# Fitting a nanobody to a rubrerythrin domain

The surface this nanobody covers has two parts: a helical face where hydrophobic and charged side chains mix, and an adjoining loop rich in acidic residues. Both belong to a rubrerythrin diiron-binding domain-containing protein from Rhodospirillales.

Target sequence: MSRAPDYGAVKTSAELLSVARAMEERSAERYRELAEAFEASCNNPDTAEAFAELADIEERHAADFPASTGPRPETVPWGEDDPEIADPDAVHYLMYPWHAFDLALRHEQETLALFSALAEHSPHAEVRAEALRLVEREKGHIVTMQTRRDELPVPPDDWDDDDDDPNWEAGD

Starting nanobody: EVQLVESGGGLVQPGRSLTLSCAASGFPISYSAMGWYRQAPGKQRELVAAISGGNTKYADSVKGRFTISRDNAKNSIYLQMNSLRPEDTALYYCAARTILIGITYWGQGTQVTVSS

Folding the sequences together gives this model.
């Protein structure tokens, strides 16, 4: 059963900025983990470099927020993280650098959608106002990620074909 | 718009098999950790199986009987359920967790009933 978003969970502009910074910090951490995973595989070192670049970008995005933001709310509007299905290696190991920036683009689009929903539905005027500012910020990030992705070669249609994977791991 | 649509549930006798399917739309599943949860009446929702990258994991109660798989071309995951038992009776949900924000999306669920 899908959970309805709780648009009242974030009550102040300061709380929203705390959530937004935490999202950027989490993304940077995840991109760093992905860079390490691809580096260890030796299959796509250029993809490891792409994820490292993305981690650096998200660290800079997080640093753009005040060093001291408001308290973190107990919950966020879009629900709670479910770590039971979390896995640092959630992406396909055959991804190209293009896919790393496409993932980042999709993430920025999702974040834009979340802040847009807060701007529309939050019962708190100061949260709606801050969400609108964050929407404009995310539009800039989207342009950046789309530009970086579009500078890279488009992967072939069968990029994820591993029927004859030389590592011979049991596929499921 | 992100959607997860489960199918394949039904009424079956103990010892029989079912295959559940979950079709995802609005995102490539290769960018997500995917899983099956179940909730029996009066019980908490529990993770049954998860697939992420090349790794799978299973609840102890289903190991050896259930198999999760992923088909990136069809943007779908599956749960093959063998040797079904009455205690497997539950509403089964497909779930997807985004790797960056950590949002979990849920399907509406498909009912599996194991009864004589």
């Amino acid at each position: 059963m899908s959970r309805a978003p709780d648009y009242g969970a974030v009550k102040t502009s300061a709380e929203l900025l705390s959530v937004a910074r935490a999202m950027e910090e989490r993304s940077a951490e995840r991109y760093r983990e992905l860079a390490e995973a691809f580096e260890a595989s030796c299959n796509n070192p250029d993809t490891a470099e792409a994820f490292a670049e993305l981690a650096d970008i998200e660290e800079r995005h997080a640093a753009d927020f005040p060093a001291s933001t408001g308290p973190r709310p107990e919950t966020v509007p879009w629900g709670e993280d479910d770590p039971e299905i979390a896995d640092p290696d959630a992406v396909h190991y055959l991804m190209y650098p293009w896919h790393a920036f496409d993932l980042a683009l999709r993430h920025e689009q999702e974040t834009l959608a979340l802040f847009s929903a807060l701007a529309e539905h939050s019962p708190h005027a100061e949260v709606r106002a801050e969400a609108l500012r964050l929407v404009e910020r995310e539009k800039g990030h989207i342009v950046t990620m789309q530009t970086r992705r579009d500078e890279l070669p488009v992967p072939p249609d069968d990029w994820d074909d591993d029927d004859d994977d030389p590592n011979w791991e049991a596929g499921d | 718009e992100v959607q997860l649509v489960e199918s394949g549930g039904g009424l079956v006798q103990p010892g029989r098999s079912l295959t559940l399917s979950c079709a995802a739309s609005g995102f490539p599943i290769s960018y997500s950790a995917m899983g099956w949860y179940r909730q029996a009446p009066g019980k908490q929702r529990e993770l049954v199986a998860a697939i992420s990258g090349g790794n799978t994991k299973y609840a102890d109660s289903v190991k050896g009987r259930f198999t999760i798989s992923r088909d990136n071309a069809k943007n779908s995951i599956y749960l093959q359920m063998n040797s079904l038992r009455p205690e497997d009776t539950a509403l089964y949900y497909c779930a997807a967790r985004t790797i960056l924000i950590g949002i979990t999306y849920w399907g509406q669920g498909t009912q599996v009933t194991v009864s004589s």

In the starting design, CDR3 residues L100, I101 and I103 lie against the target's helices, as does Y31 of CDR1. CDR2 and framework residues Y37 and L47 cover the acidic loop, where binder R97 forms a salt bridge with target D81. Every structure and binding effect described here is a computed prediction, not a measurement.

Each candidate carries mutations in the nanobody and is compared with the parent sequence, the best design up to that point.

## Candidate 1: I103L

I103L makes predicted affinity much lower. Binder I103, in CDR3, rests against target W78 and L114, and with leucine there the nanobody has no reliable placement. The two side chains are equal in size, so the position of the branch may be what matters.

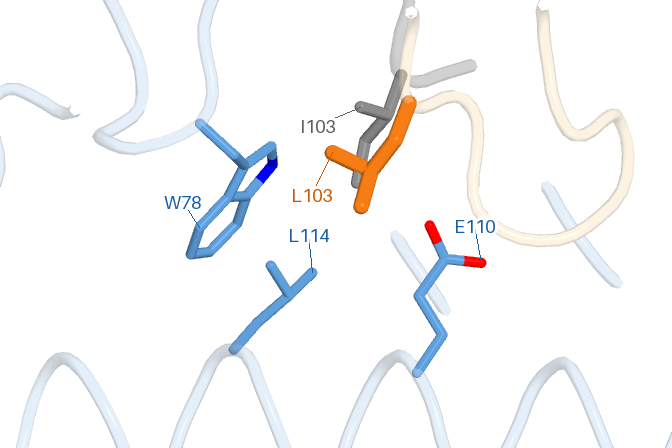
I103L overlaid on the parent pose, with the old side chain gray, the new one orange, and target W78, E110 and L114 blue. Here and below, any dashes link polar atoms that lie close in one sampled model; the description keeps to bonds found in a majority of the models.

## Candidate 2: Y31N

With Y31N, computed binding goes down sharply. The CDR1 tyrosine lies against target M95, L103 and R106 and hydrogen-bonds to D102. The variant's binding mode is uncertain, but asparagine is probably too short to reproduce the ring's packing or the hydroxyl's reach.

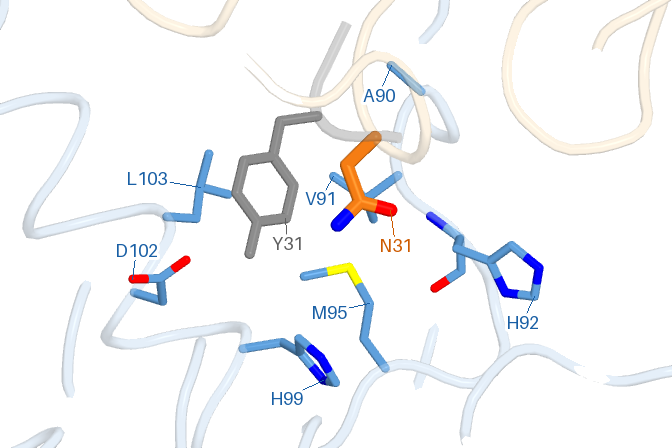
Y31N on the parent pose, with target A90, V91, H92, M95, H99, D102 and L103.

## Candidate 3: S52A

S52A is computed to be strongly unfavorable. In CDR2, S52 touches D87 and A90 of the target loop. Alanine removes only the hydroxyl, yet no dependable complex emerges, which suggests that this small polar group suits the loop.

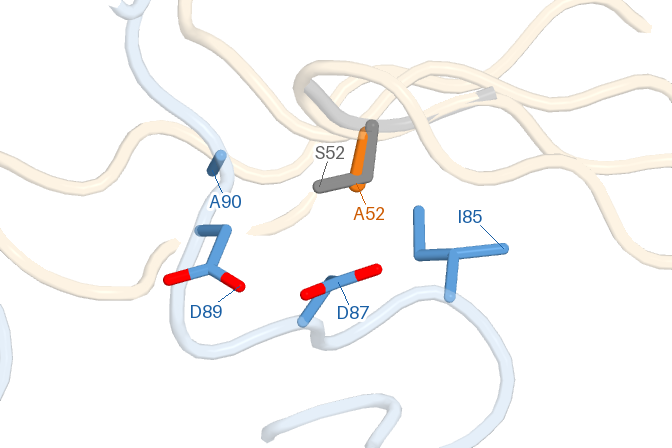
S52A on the parent pose, beside target I85, D87, D89 and A90.

## Candidate 4: S32A/I99L

Predicted affinity is far lower for S32A/I99L. Binder S32, in CDR1, only grazes target A90, while I99, in CDR3, packs against that alanine and hydrogen-bonds through its backbone to target R30. Leucine might shift that backbone, but the variant cannot be placed reliably and neither mutation is tested alone.

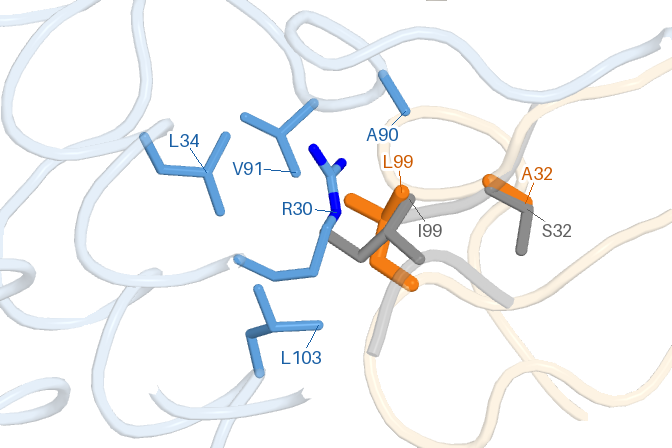
S32A/I99L on the parent pose, with target R30, L34, A90, V91 and L103.

## Candidate 5: I103F

I103F sends computed binding steeply down. The binder isoleucine's contacts with target W78 and L114 give way to an uncertain arrangement. An aromatic ring beside a tryptophan can be useful, but this result and that of I103L suggest a site that selects for shape as well as hydrophobicity.

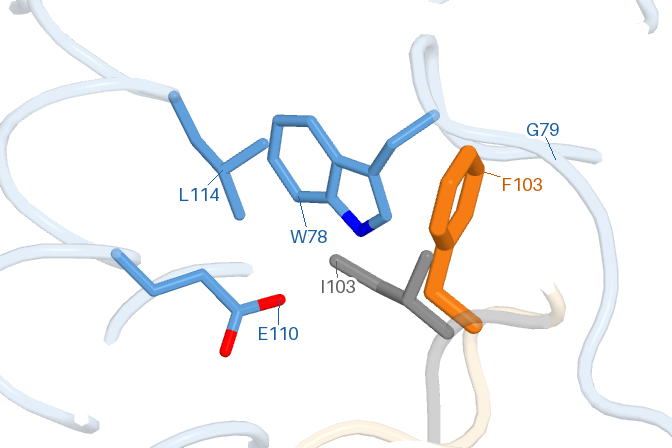
I103F on the parent pose, near target W78, G79, E110 and L114.

## Candidate 6: S52T/L100Q

The pair S52T/L100Q is computed to be highly unfavorable. Binder L100 nestles among target S27, R30, Y31, L103 and H107, and binder S52 meets target D87 and A90. Glutamine may bury an unpaired amide, or threonine's methyl may crowd the loop. No trustworthy pose is available, and the two effects cannot be separated.

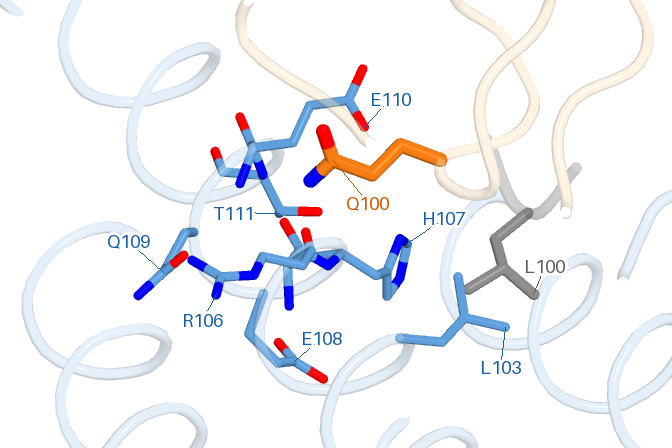
L100Q on the parent pose, with target L103, R106, H107, E108, Q109, E110 and T111.

## Candidate 7: S30W/S32M

Predicted affinity is higher with S30W/S32M, and both CDR1 mutations enter the parent sequence. S30 only brushes target A90, V91 and H92, whereas W30 packs against target W159 and makes a backbone-to-backbone hydrogen bond with H92. Binder M32, like the serine before it, hardly reaches target A90.

Nearby, binder F27 gains packing against target R106, and binder Y31 now touches target H99 and hydrogen-bonds to its backbone. In exchange, binder K57 and G107 lose their hydrogen bonds to target E84 and M1, and binder L100 leaves target L103. The large tryptophan plausibly puts an underused edge of the interface to work, although its share of the gain is not isolated.

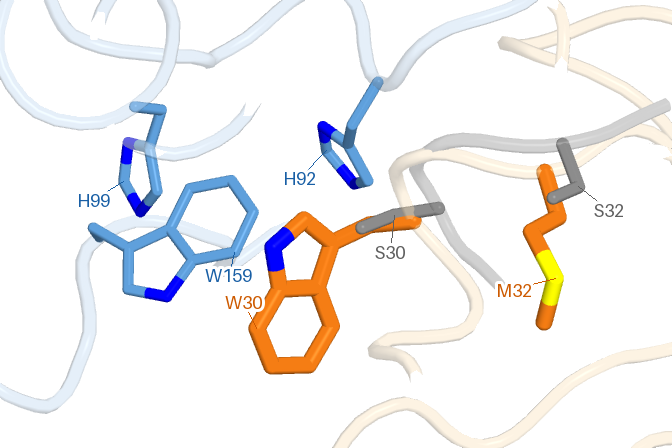
S30W/S32M with target H92, H99 and W159.

## Candidate 8: N55R

Computed binding goes far down with N55R. This CDR2 asparagine has no lasting contact with the target, yet the arginine variant lacks a well-defined complex. The contacts do not explain the result.

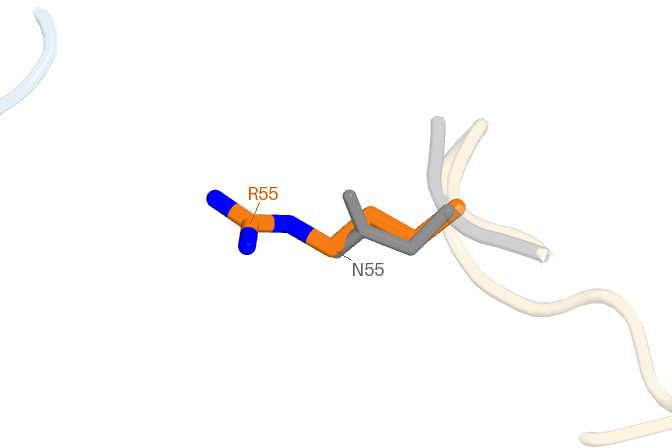
N55R on the parent pose, with no target residue near enough to draw.

## Candidate 9: Y31W/I99W

Y31W/I99W has much lower predicted affinity. Binder Y31 sits among target M95, H99, D102, L103 and R106, hydrogen-bonding to D102 and the H99 backbone. Binder I99 only skims target R30, L34, P88, A90, V91 and L103. The variant's placement is unresolved; losing the tyrosine hydroxyl could be responsible, as could the added bulk at either position.

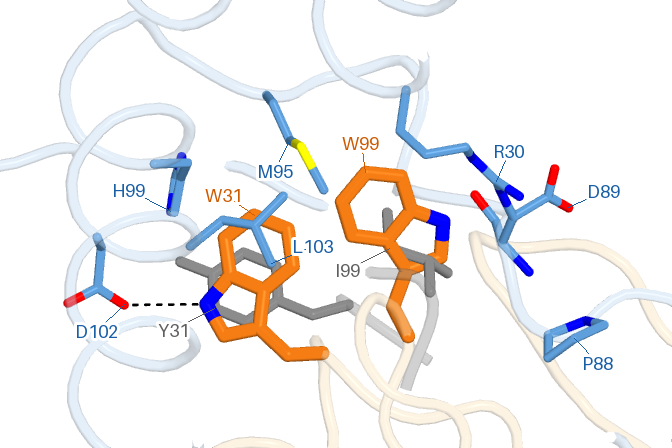
Y31W/I99W with target R30, P88, D89, M95, H99, D102 and L103.

## Candidate 10: L100S/I103N

L100S/I103N is computed to be very unfavorable. In the parent sequence, L100 contacts target R30, Y31 and H107, while I103 contacts target W78 and L114. No convincing pose remains with the polar replacements, probably because they strip CDR3 of nonpolar surface that it buries against the target.

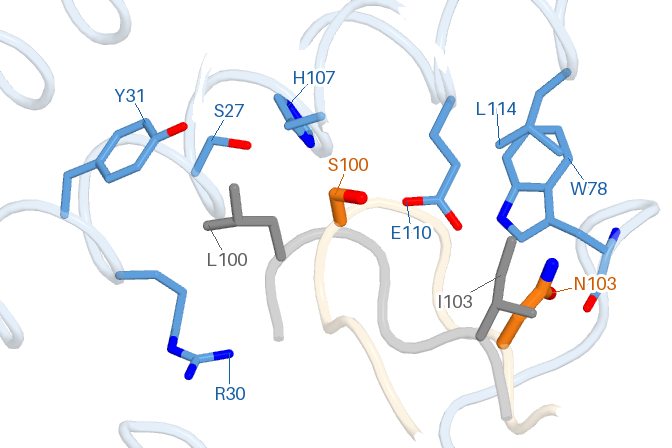
L100S/I103N on the parent pose, with target S27, R30, Y31, W78, H107, E110 and L114.

## Candidate 11: S52F

After S52F, predicted affinity is far lower. The binder's serine sits close against target A90, and the phenylalanine variant finds no clear fit. The ring may be too large for the space, and like alanine it offers no hydroxyl.

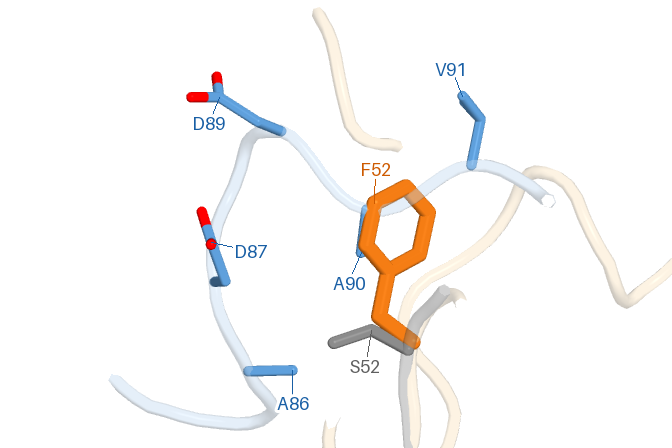
S52F on the parent pose, beside target A86, D87, D89, A90 and V91.

## Candidate 12: P28T

P28T takes computed binding down by a wide margin. The CDR1 proline leans on target R106, while threonine's contacts cannot be assigned with confidence. Because proline restricts the backbone, replacing it may loosen the loop as well as alter that contact.

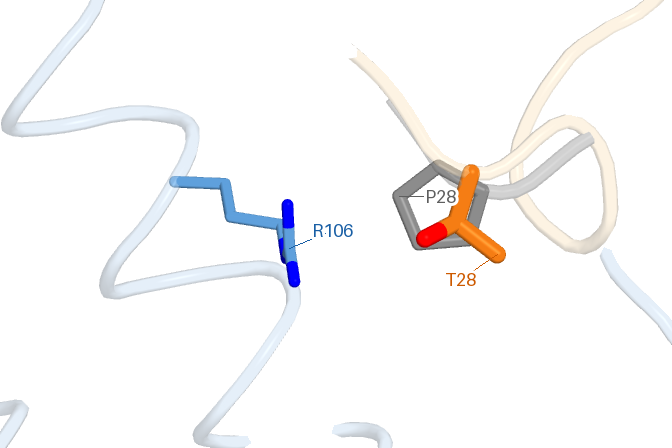
P28T on the parent pose, next to target R106.

## Candidate 13: A50Y/I101D

For A50Y/I101D, predicted affinity is much lower. Binder A50, in CDR2, touches target A86, and I101, in CDR3, lies against target H107, E110, T111 and L114. The variant has no reliable bound structure. Aspartate would bring a negative charge close to target E110 and tyrosine could crowd the loop, so either mutation might account for the loss.

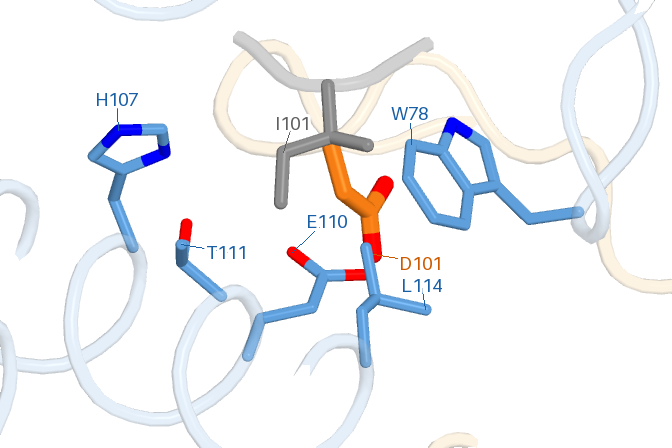
I101D on the parent pose, with target W78, H107, E110, T111 and L114.

## Candidate 14: L100I

L100I is computed to be favorable and joins S30W/S32M in the parent sequence. Leucine at this CDR3 position contacts target R30, Y31 and H107; isoleucine contacts target S27, Y31, L103 and H107. Neighboring binder I99 also settles against target V91 and L103, although binder I101 loses target L114 and binder W106 loses target M1.

Moving the branch closer to the backbone appears to seat this stretch of CDR3 more snugly against the helices while keeping it hydrophobic.

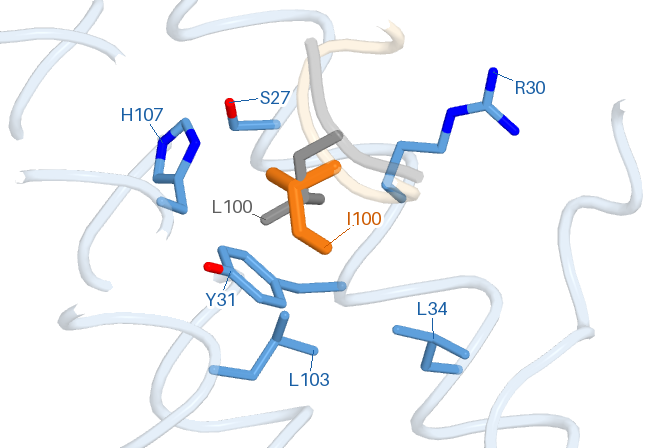
L100I among target S27, R30, Y31, L34, L103 and H107.

## Candidate 15: R97W

With R97W, computed binding goes down heavily. R97, at the base of CDR3, forms a salt bridge with target D81 and touches I85. Tryptophan leaves the pose in doubt, plausibly because a bulky neutral ring cannot replace a positive charge beside the acidic loop.

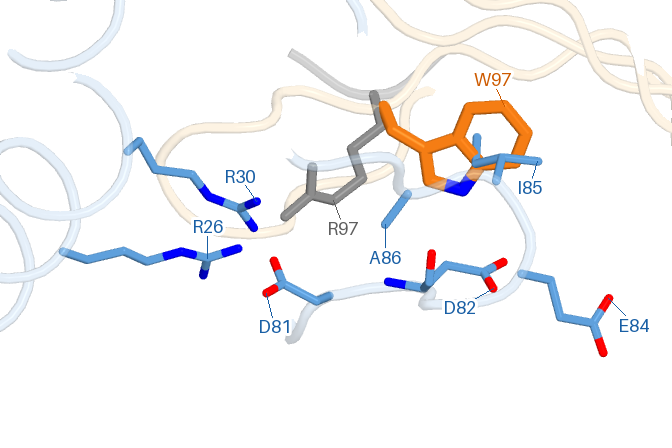
R97W on the parent pose, with target R26, R30, D81, D82, E84, I85 and A86.

## Candidate 16: Y31R

Y31R gives far lower predicted affinity. The binder's tyrosine packs against target M95, D102, L103 and R106 and hydrogen-bonds to D102 and the H99 backbone. Arginine could in principle pair with D102, but no credible complex results. Together with Y31N, this suggests that the site favors an aromatic ring tipped with a hydroxyl.

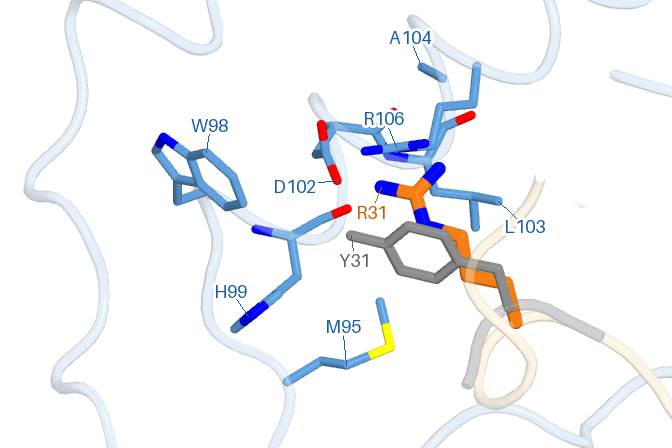
Y31R on the parent pose, with target M95, W98, H99, D102, L103, A104 and R106.

## Candidate 17: S52R

S52R is computed to be strongly unfavorable. Binder S52 rests against target A90, and the arginine variant has no dependable placement. A positive charge might seem suited to an acidic loop, but the replacements tried here point to a need for serine's combination of small size and polarity.

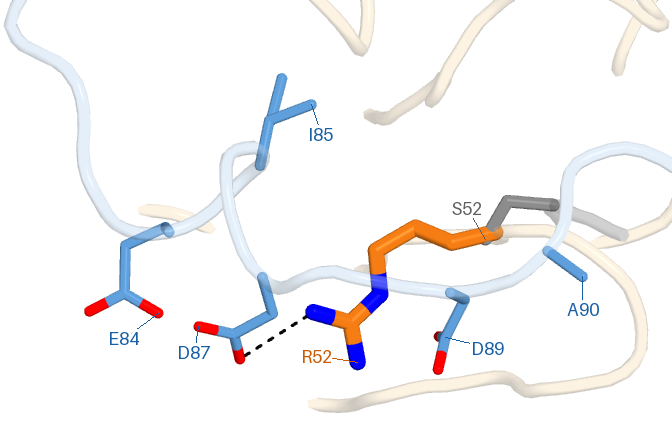
S52R with target E84, I85, D87, D89 and A90.

## Candidate 18: I101L

Computed binding goes up with I101L, and the mutation is kept. Leucine preserves this CDR3 position's contacts with target M23, H107 and E110 and adds T111. Elsewhere, binder Y105 gains packing against target E110 as binder I103 loses it, and binder W106 meets target R3. Leucine branches farther from the backbone, which may fit this part of the helical face better.

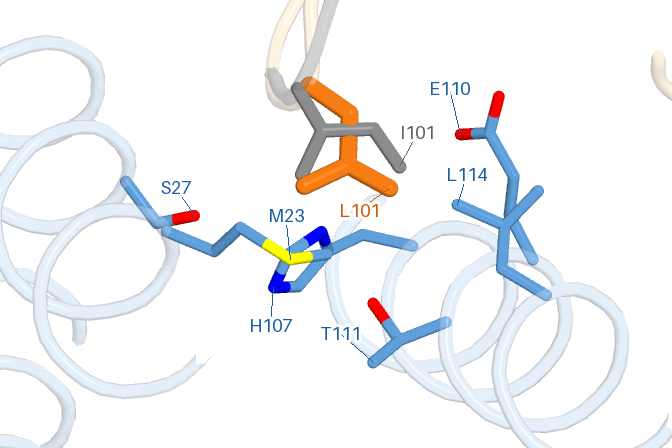
I101L among target M23, S27, H107, E110, T111 and L114.

## The final design

Candidate 18 is the best design overall. It carries S30W/S32M/L100I/I101L, and its predicted affinity is much higher than that of the starting nanobody.

Final nanobody: EVQLVESGGGLVQPGRSLTLSCAASGFPIWYMAMGWYRQAPGKQRELVAAISGGNTKYADSVKGRFTISRDNAKNSIYLQMNSLRPEDTALYYCAARTIILGITYWGQGTQVTVSS

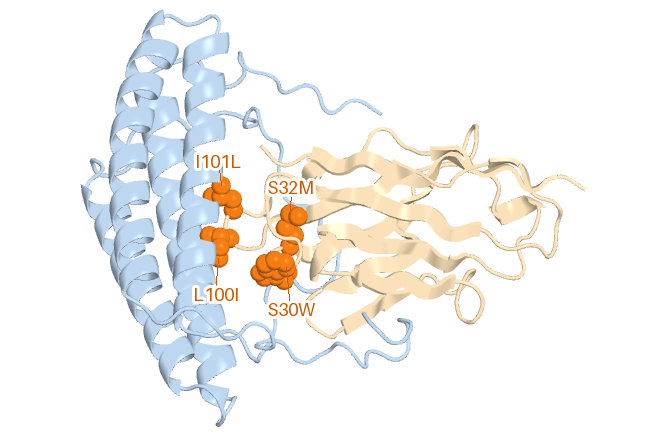
The whole final complex, with the target pale blue, the binder pale orange and the side chains of S30W/S32M/L100I/I101L as orange spheres.

## What this target wants from a binder

On and beside the helical face, the predictions favor aliphatic CDR3 side chains of particular shapes: isoleucine at 100 against target Y31, L103 and H107, leucine at 101 against target M23, H107, E110 and T111, and isoleucine at 103 against target W78. Leucine and isoleucine are not interchangeable here, since swapping them raises predicted affinity at 100 and 101 but sharply lowers it at 103.

In CDR1, the predictions favor tyrosine at 31, hydrogen-bonded to target D102 and the H99 backbone, and proline at 28 beside target R106. Tryptophan at 30 and methionine at 32 are favored as a pair, although neither is among the final model's main contacts.

Along the acidic loop, they favor arginine at 97 to pair with target D81, and serine at 52, which in the final model hydrogen-bonds to the backbone of target D87. Binder Y37, L47, G53 and K57 also contact this loop, but no alternatives to them are tested.

The predictions argue against replacing binder P28, Y31, S52, R97 or I103, and against arginine at 55 despite that position's lack of steady contact. They also disfavor designs with polar or charged residues at 100, 101 or 103, or large rings at 50 or 99, although that evidence comes only from paired mutations.